The target is a bacterial GrpB family protein: MAAPRFRDCLAKPIIDILAVVRSLGELDARSDAMMALGYEPMGEFGIAGRRFFAKGGAIHRTHHIHAYELGHVEIAAHLDFRDYLRAHPGQARRYADRKARLAEQHRHDIEAYIAGKGPLVKELLESARQWRGA

The starting binder is a nanobody (VHH): EVQLVESGGGLVQPGGSLRLSCAASDYTISTYDMGWYRQAPGKGREFVAAIYWNGGTEYADSVKGRFTISRDNSKNTVYLQMNSLRAEDTAVYYCAAYIPGLLDRLYWGQGTQVTVSS

Residues are numbered sequentially along each chain, not by an antibody scheme. In the starting design, the binder's CDR3 lies against target helices bearing A77, H78, F81 and the stretch from I114 to L125. CDR1 meets the target loop at F45 and G46, CDR2 reaches the target's A58 and R61, and the framework covers its F6, I110 and E111.

Every structure and outcome here is a model's prediction, not a laboratory measurement. Each trial edits the parent, meaning the best design so far. Edited residues always belong to the binder, and the residues they contact belong to the target.

Trial 1 combines Y32->H, Y52->E, Y59->G and L102->E. In the parent, Y32 touches F45 and G46, Y52 lies on A58 and I59, the backbone of Y59 hydrogen-bonds to R7, and L102 sits among A77, H78, F81 and L125. The prediction suggests much poorer binding, and the variant cannot be placed reliably. Burying a charge in the largely nonpolar pocket around position 102 is a plausible cause, but no edit is isolated.

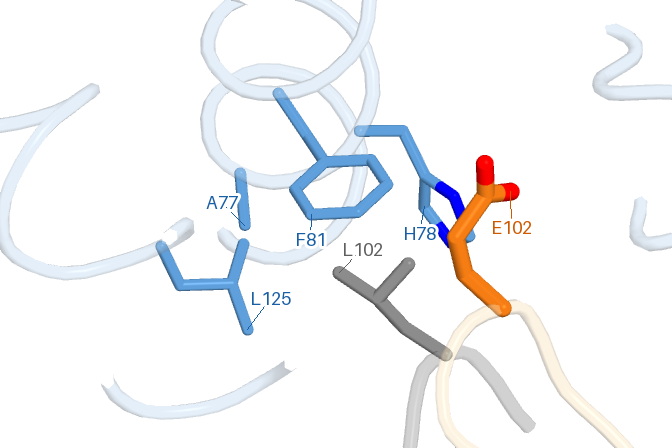
L102->E beside target A77, H78, F81 and L125, with the old side chain gray, the new one orange and the target's residues blue. In every panel, a dashed line is a polar contact in that particular model; the discussion ignores those that don't recur across predictions.

Trial 2 makes L106->N, replacing a leucine that rests on I110, E111 and I114. The variant is predicted to bind about as strongly as the parent, which stays. N106 hydrogen-bonds to E111, while the binder's R45 loses its salt bridge to that residue. Polar and nonpolar contacts seem to trade evenly here.

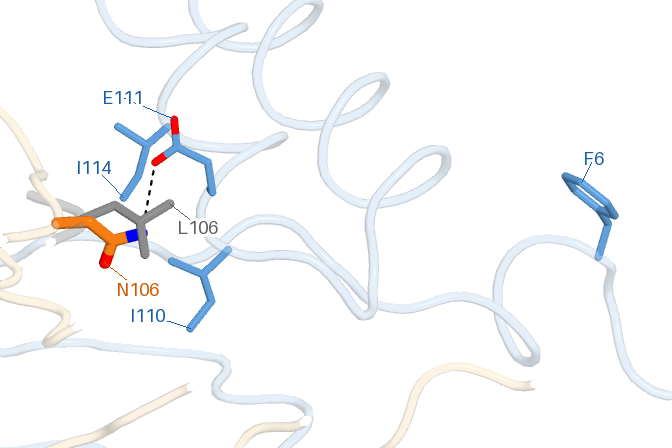
L106->N with target F6, I110, E111 and I114.

Trial 3 makes L102->G alone, removing the side chain that contacts A77, H78, F81 and L125. Predicted binding is far down against the parent, and no dependable pose emerges. The leucine probably anchors CDR3, whereas glycine leaves the pocket empty and loosens the loop.

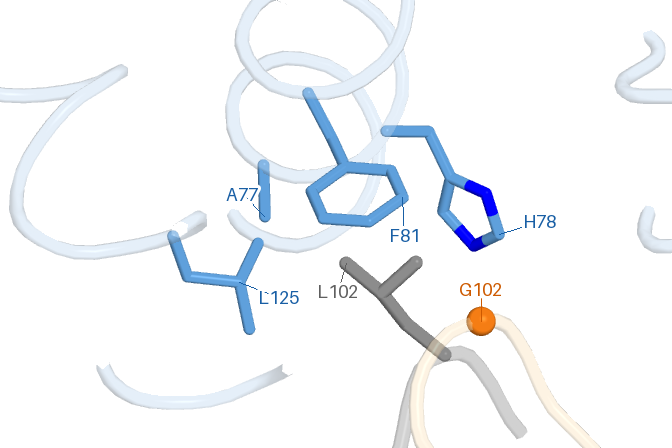
L102->G with target A77, H78, F81 and L125.

Trial 4 makes A96->G at the base of CDR3, where the alanine only grazes F6. The model expects binding to hold, so the parent is kept. Glycine grazes F6 too, and the methyl group apparently contributes little.

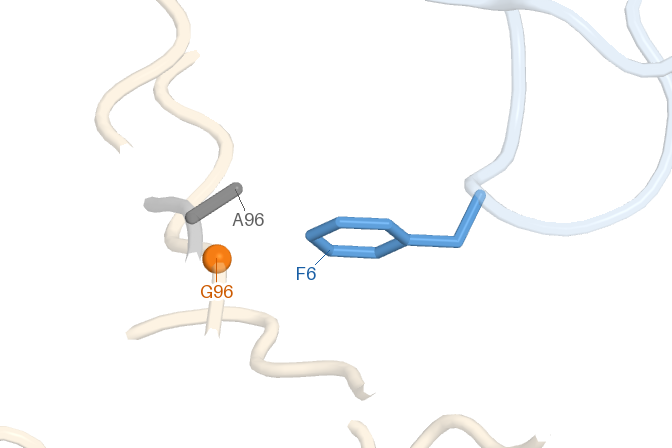
A96->G with target F6.

Trial 5 makes W53->Y in CDR2. The tryptophan hydrogen-bonds to E40 and spreads over M42, F45, A54, G57, A58 and R61. The modelled interaction keeps roughly its strength, and the edit is not adopted. Tyrosine reaches only E40 and M42, so a long list of contacts need not mean that a residue is essential.

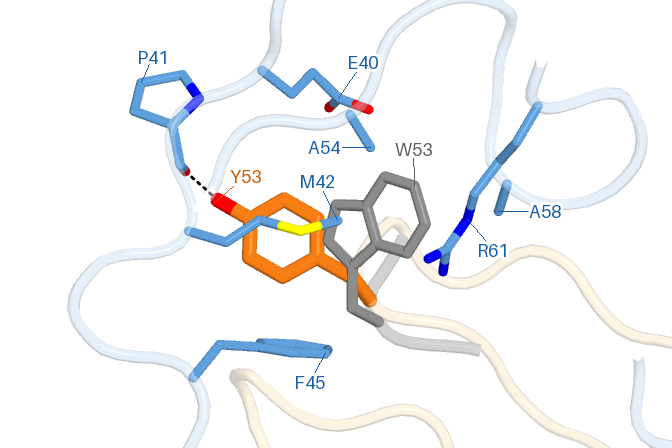
W53->Y with target E40, M42, F45, A58 and R61.

Trial 6 makes Y32->E in CDR1, where the tyrosine lies against F45 and G46 and hydrogen-bonds to the G46 backbone. The prediction points to better binding, and this variant becomes the parent. E32 still touches F45, but the pose shifts. The binder's Y27 gains F45, its T31 backbone bonds to R61, and its Y37 leaves F6 to hydrogen-bond with D109, while its D33 loses the salt bridge to R61. The benefit may come from this reseating more than from the glutamate's own contact.

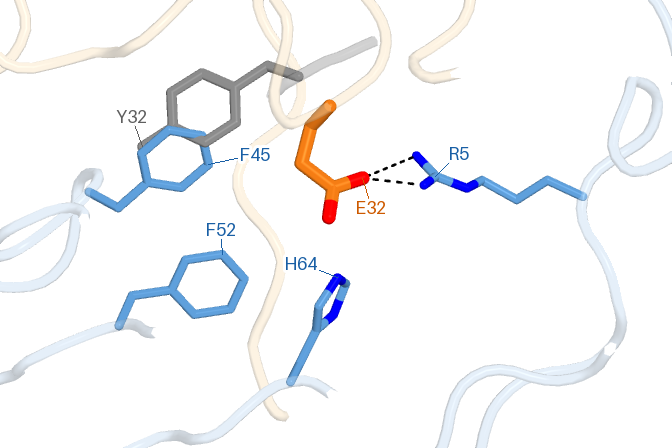
Y32->E with target R5, F45, F52 and H64, the old binder laid onto the new pose.

Trial 7 combines Y27->I, Y98->P, L102->F and L103->M. Y27 contacts F45, Y98 contacts I114, L102 fills its pocket, and L103 lies along V121, K122 and L125. The variant is expected to bind far less strongly than the parent, and its placement is uncertain. Proline could distort CDR3, or phenylalanine could overfill the pocket. Hydrophobic character alone does not appear to be enough.

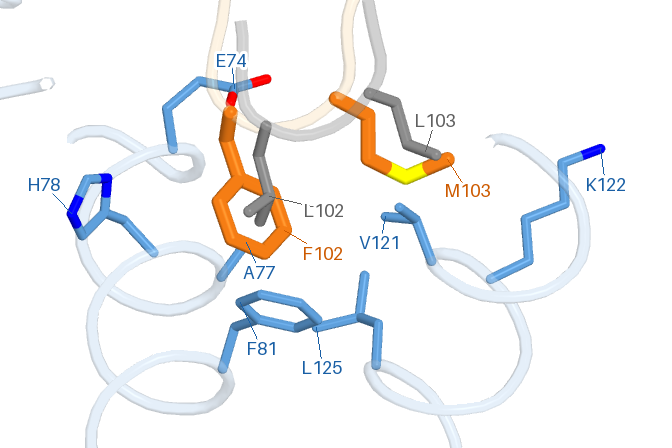
L102->F and L103->M with target A77, H78, F81, V121, K122 and L125.

Trial 8 combines T31->L, G101->N, L102->I and D104->E. T31 touches M42, F45 and the target's F52, G101 skims I47 and R50, L102 occupies its pocket, and D104 pairs with K117. Predicted binding is down, so the parent stays. L31 trades the target's F52 for E40, N101 meets I47, and E104 keeps the salt bridge. I102 no longer reaches A77, and the binder's L103 loses L125. A poorer fit against the helices may be responsible, though the edits cannot be separated.

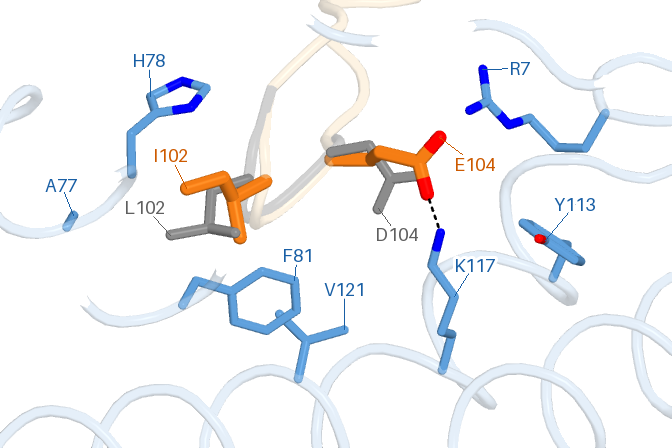
L102->I and D104->E with target A77, H78, F81, Y113, K117 and V121.

Trial 9 combines N54->S, E58->Y, L102->I and R105->L. N54 is just within reach of C9 and A58, E58 lies on H108, L102 is in its pocket, and R105 brushes G46 and I114. The model expects binding to fall sharply and finds no trustworthy pose. Since I102 allowed a pose in trial 8, the other edits probably share the blame.

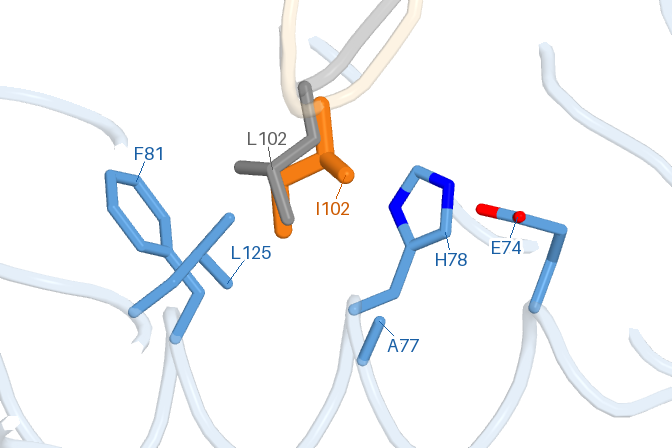
L102->I with target E74, A77, H78, F81 and L125.

Trial 10 makes G101->A, at a CDR3 glycine that has only glancing contact with I47 and R50. The modelled interaction loses much of its strength, with no reliable pose. The contacts do not explain this. Glycine may permit a backbone turn that positions the neighbouring leucines, although N101 kept a pose in trial 8, so side-chain size cannot be the whole story.

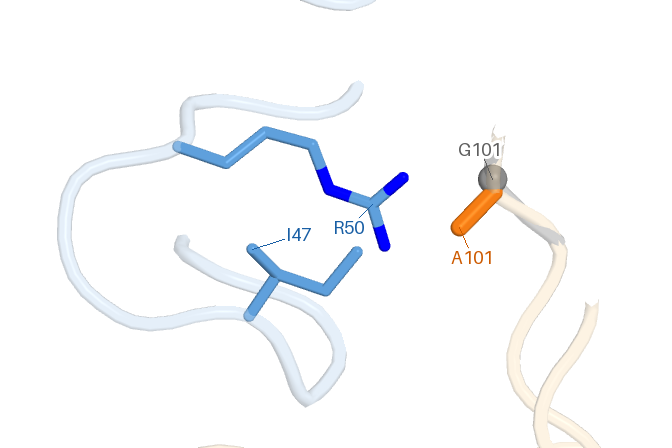
G101->A with target I47 and R50.

Trial 11 combines Y27->F, T28->V, E58->I and D104->A. Y27 rests on F45, T28 grazes M42 and F45, E58 touches H108, and D104 forms its salt bridge with K117. The prediction suggests much poorer binding. F27 and I58 keep their partners and V28 remains peripheral, but A104 cannot pair with K117, and the binder's T31 loses F45. The missing salt bridge is a reasonable suspect, though it is not tested alone.

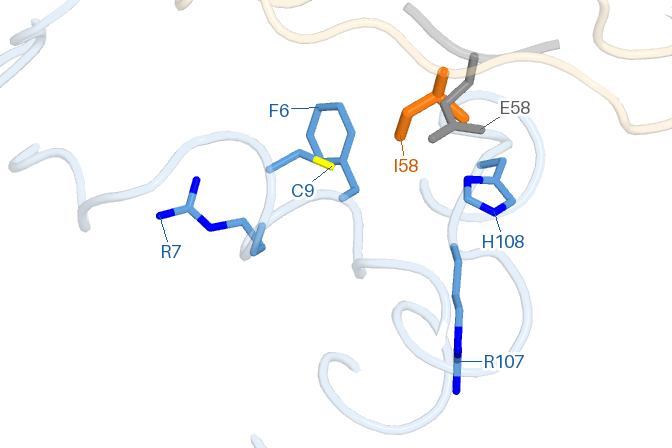
E58->I with target F6, R7, C9, R107 and H108.

Trial 12 makes P100->L. This CDR3 proline sits against the target's F45 and F52, and its backbone hydrogen-bonds to R50. The variant is predicted to bind far less strongly than the parent. Leucine keeps R50 and F52 but loses F45, and the pose shifts, breaking the bonds from the binder's Y37 to D109 and I110. Proline's compact, rigid ring probably both fits the aromatic patch and shapes the loop.

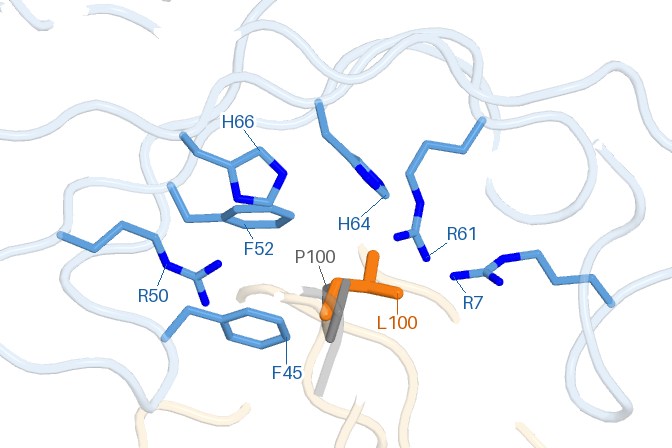
P100->L with target F45, R50, F52, R61 and H66.

Trial 13 makes E58->G in CDR2, where the glutamate lies against H108. Predicted binding is far up, and this variant becomes the parent. G58 hardly contacts H108, but the binder's Y52 now packs against that histidine and hydrogen-bonds to it, and its D104 gains I114. Removing the side chain probably makes room for a better partner. That would fit the poor showing of tyrosine and isoleucine here, although both came with other edits.

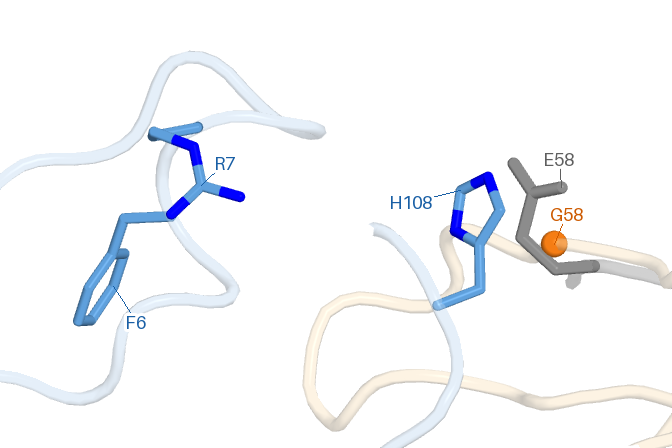
E58->G with target F6, R7 and H108.

Trial 14 makes R105->K, replacing an arginine that now hydrogen-bonds to the G46 backbone. The model expects binding to hold, and the parent stays. Lysine only skims G46, I47 and I114. In CDR1, contact with F45 passes from Y27 and T31 to T28 and I29. The hydrogen bond seems dispensable, or else the repacking offsets its loss.

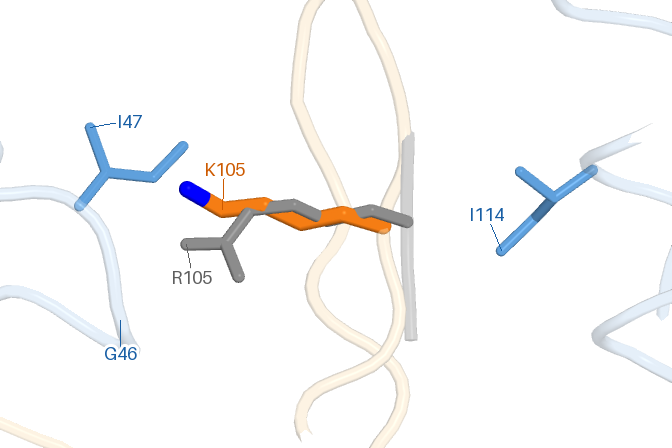
R105->K with target G46, I47 and I114.

Trial 15 makes D33->Y in CDR1. The aspartate now forms a salt bridge with R5 and touches I110. The modelled interaction keeps about the strength of the parent, which is retained. Tyrosine gives up R5, keeps I110 and hydrogen-bonds to the H108 backbone, apparently an even exchange.

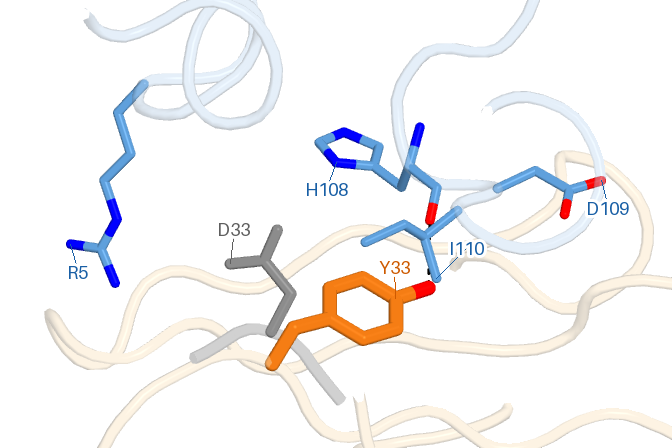
D33->Y with target R5, H108, D109 and I110.

Trial 16 combines Y52->F, W53->Y, N54->W and R105->K. Y52 contacts R5 and bonds to H108, W53 touches A11, I14, A58 and R61, N54 grazes A11 and A58, and R105 bonds to G46. The prediction suggests better binding, and all four edits pass into the new parent. The binder's F52 lies on H108 and I110, Y53 keeps A58 and R61, and W54 and K105 make only light contact. CDR1 repacks as in trial 14. W53->Y and R105->K were each neutral alone, the former in an earlier pose. Nonpolar packing at position 52 is therefore a plausible source of the gain, but N54->W or the combination could also account for it.

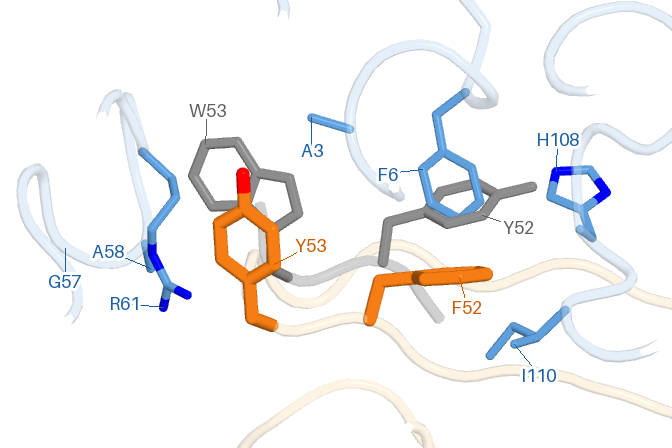
W53->Y and Y52->F with target F6, A58, R61, H108 and I110.

Trial 17 combines T28->S, Y53->D, T57->S and K105->R. T28 rests on M42 and F45, Y53 on A58 and R61, while T57 brushes H108 and K105 brushes G46, I47 and I114. The variant is expected to bind less strongly, and the parent stays. D53 gains a salt bridge with K12 but loses A58, S28 loses F45, and S57 and R105 remain marginal. The binder's E32 also loses its salt bridge to R61. The new charge pair may not repay the lost packing and pairing, though no single edit can be blamed.

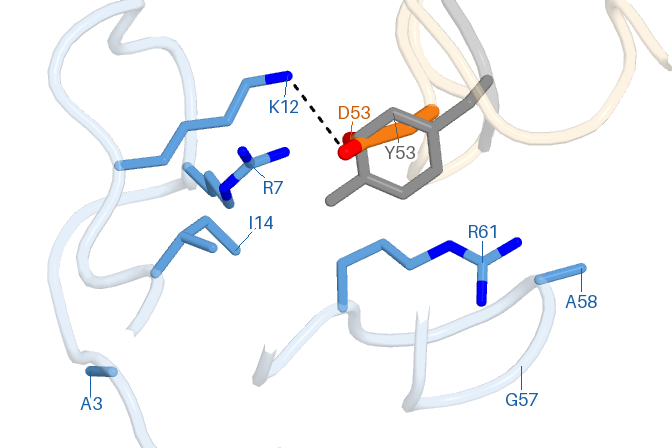
Y53->D with target K12, I14, A58 and R61.

The best design overall is the variant from trial 16: EVQLVESGGGLVQPGGSLRLSCAASDYTISTEDMGWYRQAPGKGREFVAAIFYWGGTGYADSVKGRFTISRDNSKNTVYLQMNSLRAEDTAVYYCAAYIPGLLDKLYWGQGTQVTVSS

It carries Y32->E, Y52->F, W53->Y, N54->W, E58->G and R105->K. It is predicted to bind far better than the starting design, with a confidently modelled interface.

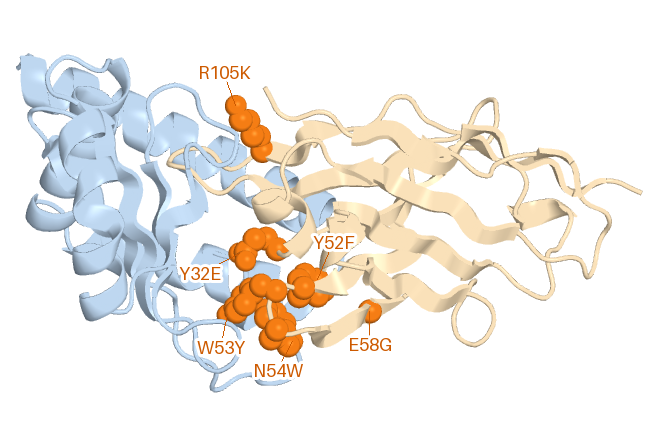
The final complex, with the target pale blue, the binder pale orange and the side chains that differ from the start as orange spheres.

For this target, the predictions favor keeping the core of CDR3 intact. They favor proline at binder position 100 against the target's F45 and F52, glycine at 101, and leucine at 102 in the pocket of A77, H78, F81 and L125. Leucine at 103 along V121 and L125, and an acid at 104 facing K117, also look useful, although neither is tested alone.

Around that core, the predictions favor glutamate at binder position 32, which ends up against F45 and paired with R61. They favor glycine at 58, leaving room for an aromatic ring at 52 to meet H108 and I110, and they accept either tryptophan or tyrosine at 53. The binder's Y37, R45 and F47, never edited, hold the target's loop from H108 to E111. Binder positions 33, 96, 105 and 106 tolerate the substitutions tried. What the predictions disfavor is emptying the pocket at 102, replacing P100 or G101, and, less certainly, putting charge or extra bulk at 102, crowding position 58 or giving up the salt bridge to K117.